Engineer: The target is the TPR repeat-containing protein PA0015, or possibly one domain of it. The site is a surface of helices and adjoining loops, and the binder is a 121-residue nanobody.

Target sequence: MMIEGLEKMLAKGVDNALLRFGLGKGYLDAGDAERAAEHLQRCVEQDPKYSAGWKLLGKARQAAGDLAGARQAWEQGLATAATHGDKQAEKEMTVFLRKLDRART

Starting nanobody: EVQLVESGGGVVQPGGSLRLSCAASGFTFSIAAMYWYRQAAGIERELIASIERRGNTFYVDSVKGRFTISRDNSENTMYLQMNSLRAEDTGLYYCAALTLDGETDDISLYWGQGTLVTVSS

This is the structural model for those sequences.
């Protein structure tokens, strides 16, 4: 339902970071991690200061099996959050990176 | 509770101007993407303009150059300045908001009740 409405906006030419985040979250919840990652990549390109976008991009890439891409997303998101003082996002992505390191064999 | 309340609609002659307002509450306005839609009688409501948190705007061709969307984050209010109005601009004008909850990362789309604009000679 949400996906369909946001796709209609995109088809009309509305394209912004929050729209892309909504599509990314919708596709990830629906189990389409690859499409989710595509939208979330556009989200962070349009607004790199959008910490929620980086957090979810890493999760979408991880769900798609792209662990290197997930790491890159969370490392870039962590650096960006530090630059603009988003302490909560820093803590969250630090945890994601730590968990990713523990899961590697 | 999220609320979007439109105002400023009315009756105006062709070539006239109106300014619509959308007063918002119940969400973090400054990070929301805001939209104006309109619905003529018997037609599906259509997007006409949008403004996102960084101030970037979009307009459909039929209103470009005549309508200006803006937002005032200190007043939690979005505006639509409508100039050079035409008969085909008649309709019910809806405010909409795509919102983000900063704590849960939940995203939602909310709608106002609409304000009527009538352009007639």
């Amino acid at each position: 339902m949400m996906i369909e409405g946001l796709e209609k906006m995109l088809a009309k030419g509305v394209d912004n970071a929050l729209l892309r985040f909504g599509l990314g979250k919708g596709y990830l919840d629906a189990g389409d991690a690859e499409r989710a990652a595509e939208h979330l990549q556009r989200c962070v390109e349009q607004d790199p200061k959008y910490s929620a976008g980086w957090k979810l991009l890493g999760k979408a890439r991880q769900a798609a099996g792209d662990l290197a891409g997930a790491r890159q997303a969370w490392e870039q998101g962590l650096a960006t959050a530090a630059t603009h003082g988003d302490k909560q996002a820093e803590k969250e992505m630090t945890v994601f990176l730590r968990k990713l390191d523990r899961a590697r064999t | 509770e999220v609320q979007l309340v439109e105002s400023g609609g009315g009756v105006v002659q062709p070539g006239g101007s109106l300014r619509l307002s959308c007063a918002a509450s119940g969400f973090t306005f400054s990070i929301a993407a805001m939209y104006w839609y309109r619905q003529a009688a018997g037609i599906e409501r259509e997007l006409i303009a949008s403004i996102e948190r960084r101030g970037n705007t979009f307009y459909v061709d039929s209103v470009k150059g005549r309508f200006t969307i803006s937002r005032d984050n200190s007043e939690n209010t979005m505006y639509l300045q409508m100039n050079s109005l035409r008969a085909e601009d008649t309709g019910l004008y809806y405010c909409a908001a795509l919102t983000l909850d900063g704590e849960t990362d939940d995203i939602s789309l909310y709608w106002g009740q609409g304000t009527l604009v009538t352009v007639s000679s």

How do they meet?

Analyst: All structures and binding effects here are inferred by computation rather than observed. Numbering is sequential along each chain, not an antibody scheme.

The binder's CDR1 rests Y35 against target M9. In CDR2, E52 lies against target N16, F58 covers target K12, G13 and V14, R53 forms a salt bridge with target D47, and R54 hydrogen-bonds to the backbone of target Q46. In CDR3, L98 meets target L6 and L18, L100 meets target F21 and Y50, I107 meets target L18 and G22, and D105 pairs with target K55.

Engineer: Taking that nanobody as the parent sequence, is binding lost with the mutations L100R and I107V?

Analyst: No, it's predicted to improve. R100 keeps the contact with target F21 and hydrogen-bonds to Y50, plausibly because arginine combines a greasy stem with a polar tip. The smaller V107 keeps target G22 and trades L18 for M2 and F21. Nearby, binder D105 settles against target F21 and K25, and binder D106 gains a salt bridge to that lysine. Neither mutation can be credited alone, and both enter the parent sequence.

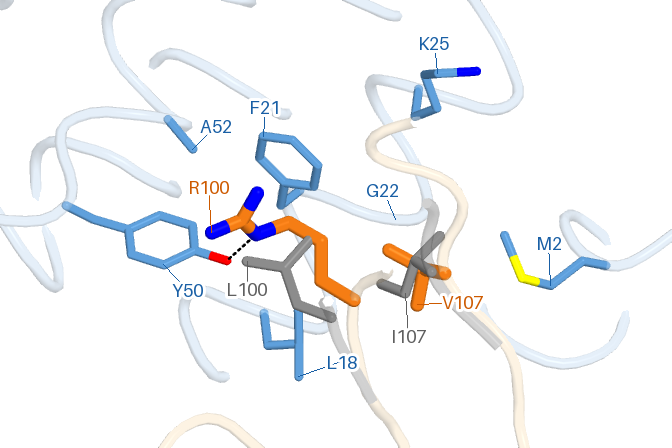
L100R and I107V are shown with old side chains gray, new ones orange, and target residues, including F21, K25 and Y50, blue. These views use one predicted model apiece and draw its polar contacts as dashes; the description keeps to bonds found in a majority of the models.

Engineer: Do S50G and V107W make the binder stick better?

Analyst: No, predicted binding is far worse, with no reliable pose. In the parent, S50 in CDR2 only grazes target V14, while V107 fits against target M2, F21 and G22. Tryptophan may be too bulky there, though glycine could also loosen CDR2.

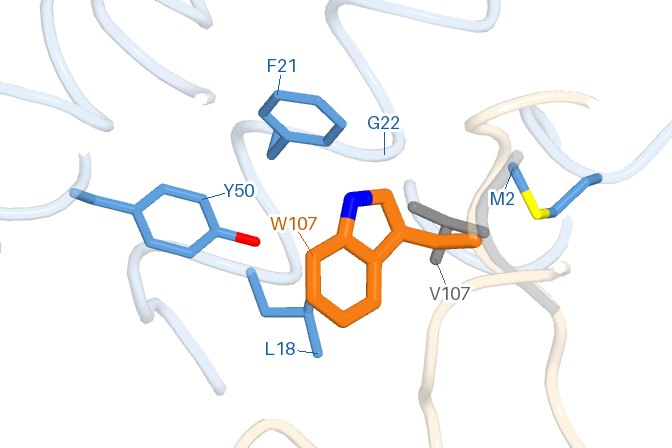
V107W is laid onto the parent's pose beside target M2, F21 and G22.

Engineer: Judge the variant with F58L and R100A: does binding drop?

Analyst: Yes, it's expected to drop sharply, and the binder's placement becomes uncertain. Leucine removes the ring that lay over target G13 and V14, and alanine is too short to replace arginine at target F21 and Y50. Either loss could be responsible.

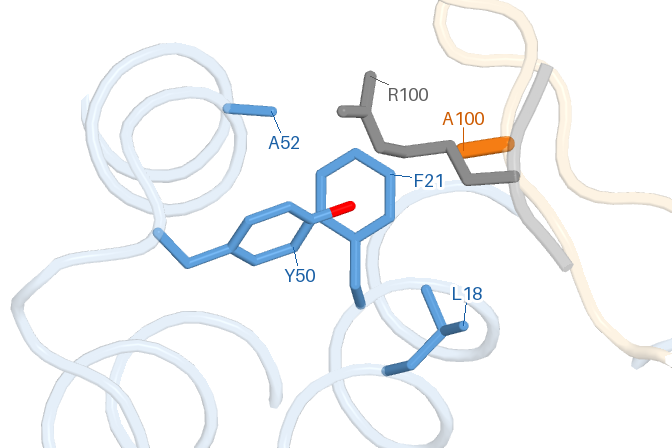
R100A is shown with target L18, F21, Y50 and A52.

Engineer: Predict the effect of R53W and S108L on complex formation.

Analyst: They're predicted to leave it about the same, so neither is kept. W53 gives up the salt bridge to target D47 and leans on L18, while L108 in CDR3 firms up a faint contact with target M2. Binder R54 takes over the bridge and releases target Q46, and new hydrogen bonds reach target N16 and K25. The gains and losses may cancel.

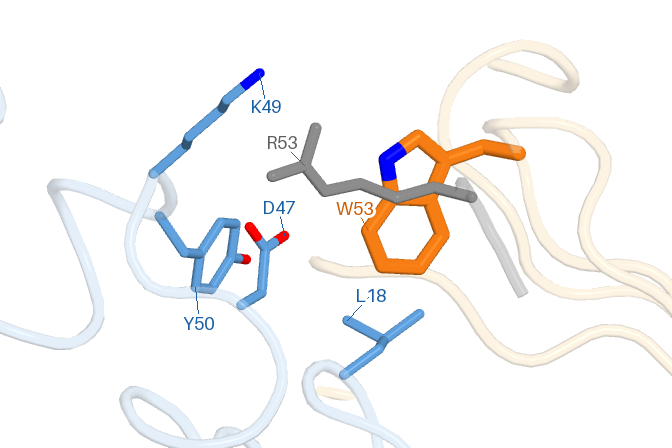
R53W is shown with target L18, D47, K49 and Y50.

Engineer: Is the variant with I31W and S50K worse at binding than the parent sequence?

Analyst: Yes, it's predicted to be worse. Position 31 in CDR1 only brushes target L18 with either side chain, and K50 swaps a glancing contact with target V14 for equally faint ones with G13 and D15. Elsewhere, binder L47 leaves target V14, and binder R54 exchanges its hydrogen bond to target Q46 for a salt bridge to D47. These mixed shifts don't identify a cause.

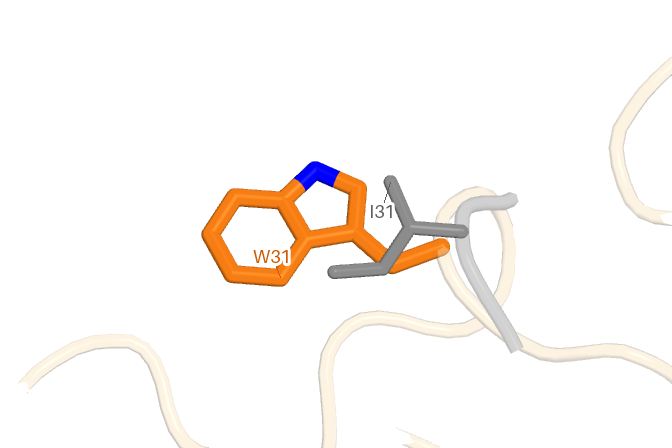
I31W is shown with no target residue near enough to draw.

Engineer: Is binding lost with L109H?

Analyst: Yes, computed binding declines steeply, and no dependable pose emerges. L109 in CDR3 sits against target M9. Leucine suits that hydrophobic methionine, and the more polar histidine ring probably doesn't. This lone mutation marks position 109 as sensitive.

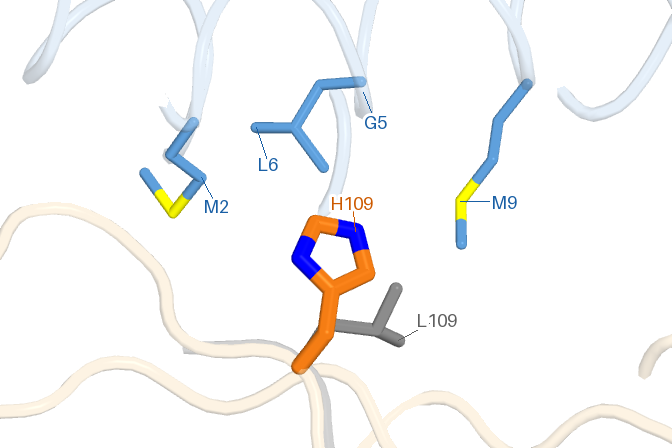
L109H is laid onto the parent's pose near target M2, L6 and M9.

Engineer: Do A33S and S108T help the binder stick?

Analyst: Yes, they improve predicted binding, and both join the parent sequence. Their own contacts don't explain it: position 33 in CDR1 still skims target N16 and L18, and position 108 still skims target M2. The effect may be indirect, since binder R54 gains a salt bridge to target D47 and binder V107 reaches target L18, although binder L47 loses target V14.

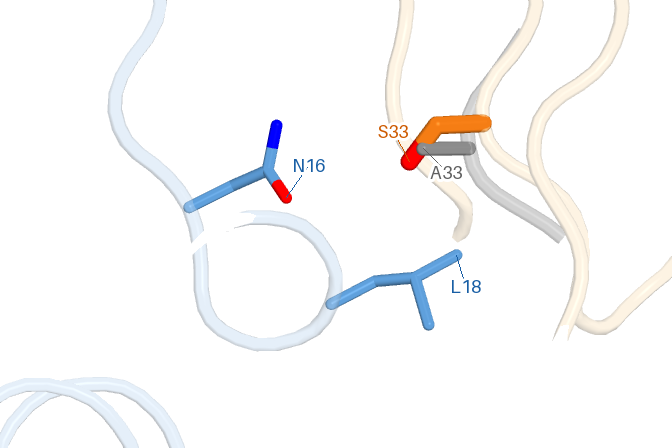
A33S is shown with target N16 and L18.

Engineer: Judge R54N with D105F: does binding drop?

Analyst: Yes, the predicted drop is large. N54 loses arginine's hold on target Q46 and D47. F105 still touches target F21 and K55, but leaves K25 and cannot form the salt bridge to K55. Removing an acid from between two lysines looks costly, though this pair doesn't separate the two losses.

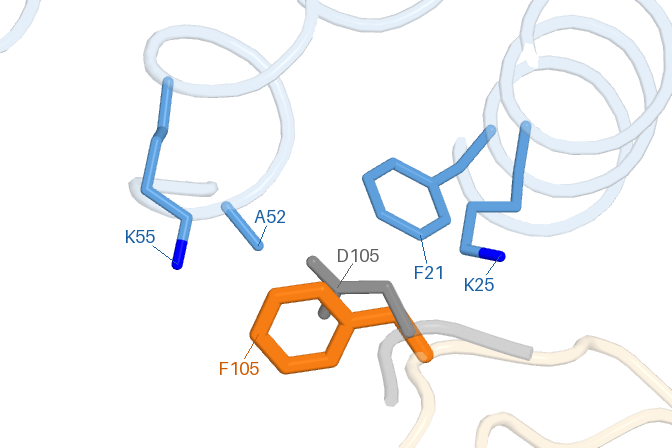
D105F is shown with target F21, K25, A52 and K55.

Engineer: What do E52D and E103L do to complex formation?

Analyst: It's predicted to be essentially unaffected, and the parent sequence stays. The shorter D52 still rests on target N16, and position 103 in CDR3 has no lasting target contact as either residue. Binder R54 loses its salt bridge to target D47 at little apparent cost.

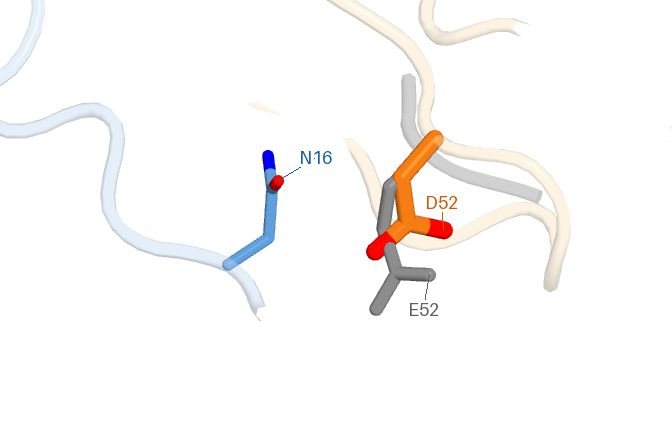
E52D is shown beside target N16.

Engineer: Is the R54L variant worse at binding than the parent sequence?

Analyst: No, they're predicted to be comparable, and arginine is retained. Leucine gives up both the hydrogen bond to target Q46 and the salt bridge to D47 and finds no stable replacement. Those bonds therefore seem dispensable, which points toward D105F in the earlier pair, although asparagine need not behave like leucine.

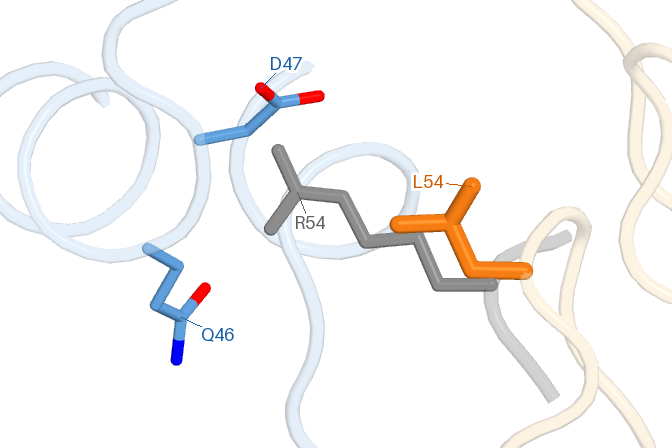
R54L is shown with target Q46 and D47.

Engineer: Is binding lost with S33K?

Analyst: Yes, modelled binding falls a long way, leaving no trustworthy pose. Serine sits just within reach of target N16 and L18. Alanine also fits here, so a long, charged lysine probably lacks room.

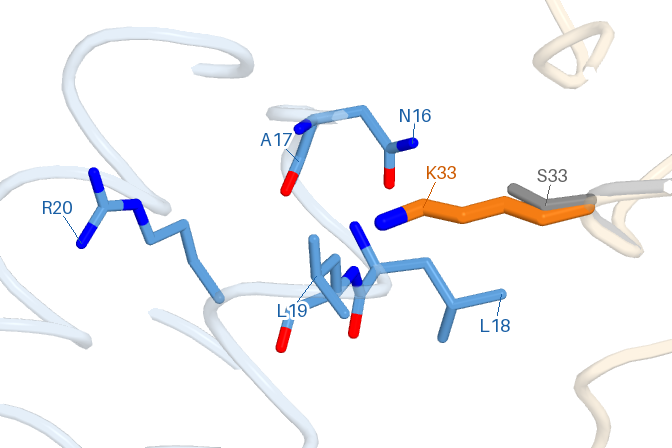
S33K is laid onto the parent's pose near target N16, L18 and R20.

Engineer: Does I31E make the binder stick better?

Analyst: Yes, predicted binding improves, and E31 enters the parent sequence. It brushes target L18, as isoleucine did, and now Y50 too. Binder R53 gains a contact with target Y50, while binder V107 loses target L18. Glutamate may suit this peripheral spot better than a hydrophobic residue, or help orient R53, but its own contacts are too faint to settle that.

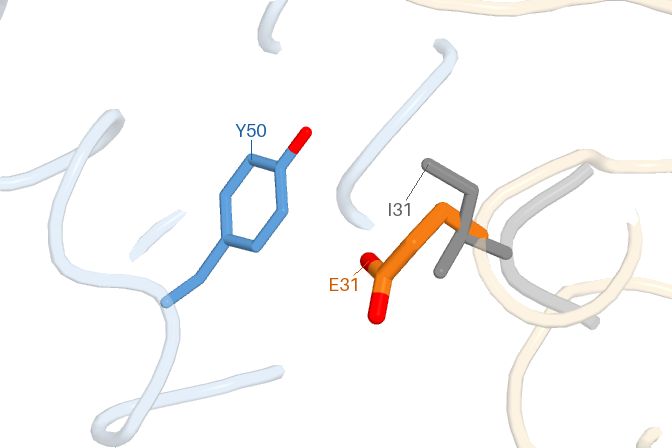
I31E is shown beside target Y50.

Engineer: Judge the variant with R54A and D106K: does binding drop?

Analyst: Yes, it's computed to drop heavily. A54 lets go of target Q46 and D47, but leucine did so without evident harm, making D106K the likelier cause. D106 formed a salt bridge with target K25, despite lying near the target's acidic D29. K106 only grazes that lysine and presumably repels it.

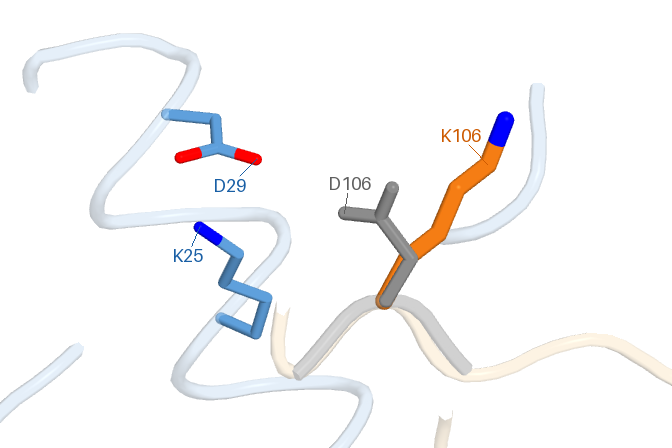
D106K is shown with target K25 and D29.

Engineer: Predict the effect of R53S and R100P on complex formation.

Analyst: It's predicted to be strongly disfavored, with no convincing pose. In the parent, R53 lies against target L18 and Y50 and pairs with D47, while R100 touches target F21 and A52 and hydrogen-bonds to Y50. Both replacements lack that reach and charge, and proline may also distort CDR3.

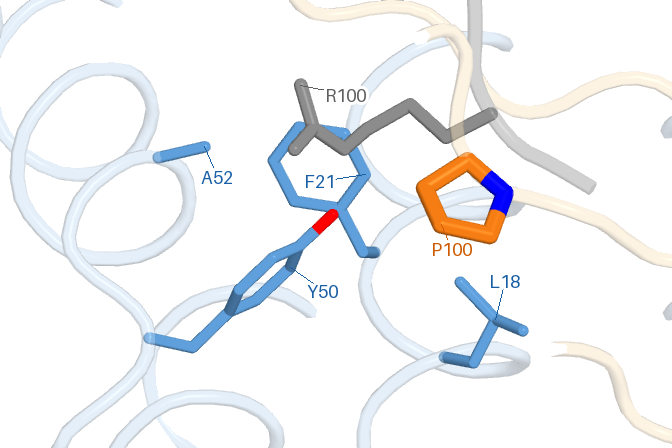
R100P is shown with target L18, F21, Y50 and A52.

Engineer: Is the variant with R100P and D105G worse at binding than the parent sequence?

Analyst: Yes, it's predicted to be far worse, and its position on the target is unresolved. Proline removes the group that bonded to target Y50, and glycine removes the acid that paired with target K55. Both could also reshape the loop, so the blame can't be divided.

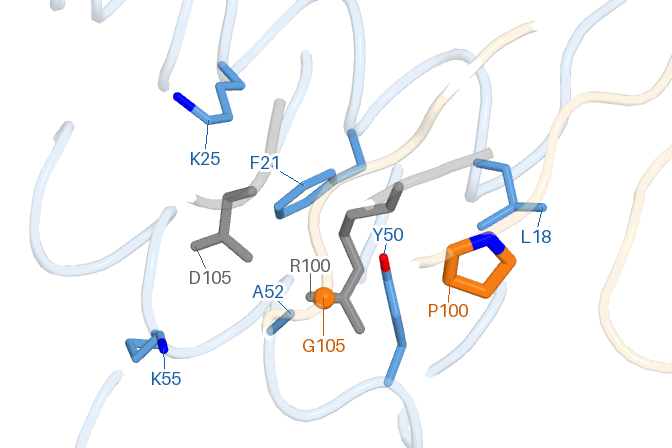
R100P and D105G are shown with target F21, K25, Y50 and K55.

Engineer: Is binding lost with S33A and R53K?

Analyst: Yes, it's expected to decline. Restoring A33 drops a light touch on target N16. K53 keeps the positive charge but only skims target D47 and Y50, without the salt bridge or the L18 contact. Arginine's broad, flat tip may fit this patch better, which would agree with flat tryptophan being tolerated earlier, but neither mutation is isolated.

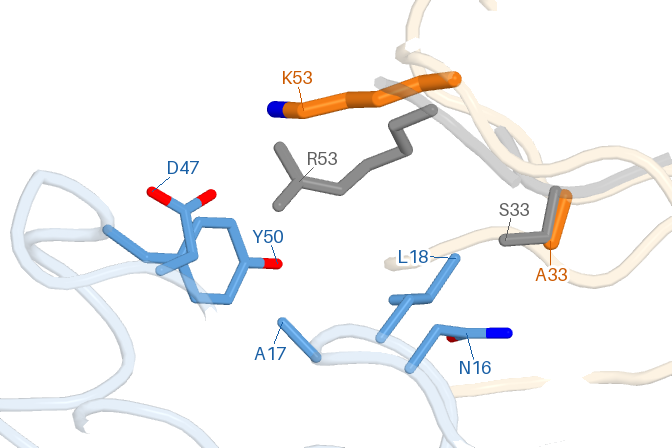
R53K and S33A are shown with target N16, L18, D47 and Y50.

Engineer: Do E52F and D105F make the binder stick better?

Analyst: No, predicted binding is much worse, and no pose is credible. Bulky rings replace the acid against target N16 and the acid between target K25 and K55. Every variant lacking D105 fares badly, though each carries a second mutation.

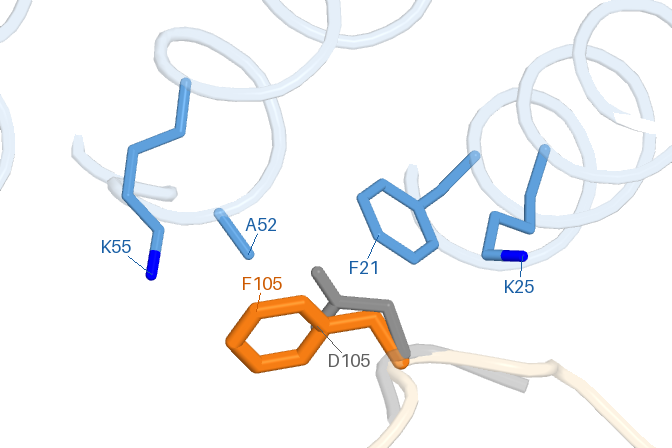
D105F is shown among target F21, K25, A52 and K55.

Engineer: Which design comes out best overall?

Analyst: The one carrying I31E, A33S, L100R, I107V and S108T. It's predicted to bind far better than the starting nanobody, with a confidently modelled interface.

Final sequence: EVQLVESGGGVVQPGGSLRLSCAASGFTFSEASMYWYRQAAGIERELIASIERRGNTFYVDSVKGRFTISRDNSENTMYLQMNSLRAEDTGLYYCAALTRDGETDDVTLYWGQGTLVTVSS

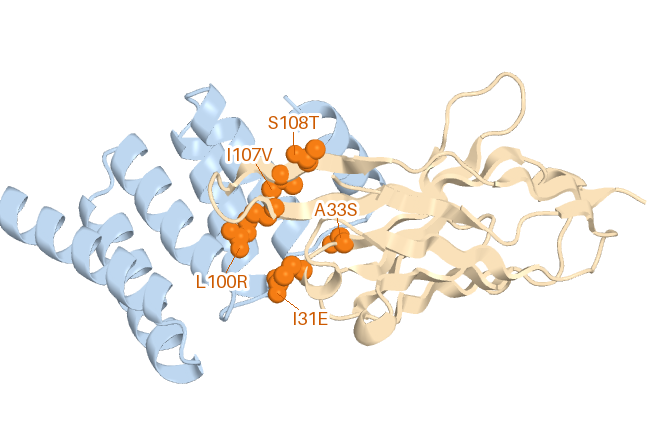
The whole final complex is shown with the target pale blue, the binder pale orange, and side chains that differ from the start as orange spheres.

Engineer: What does this target want from a binder?

Analyst: The predictions favor hydrophobic contacts bordered by matched charges. Binder Y35, L98, V107 and L109 cover target M2, L6, M9, L18, F21 and G22, while binder F58 lies over the target's K12 to V14. Around these, they favor arginines at binder 53 and 100, which combine packing with polar bonds to target D47 and Y50, and acids at binder 105 and 106, facing target K55 and K25. Those charge preferences are inferred from paired mutations.

Single mutations give firmer support for glutamate at binder 31, a small residue at 33 and leucine over histidine at 109. Binder positions 54, 103 and 108 appear more permissive, and 52 accepts either acid. The predictions argue against lysine at 33 and, less directly, against a bulky ring at 107, alanine or proline at 100, and removing or reversing the negative charges that face the target's lysines.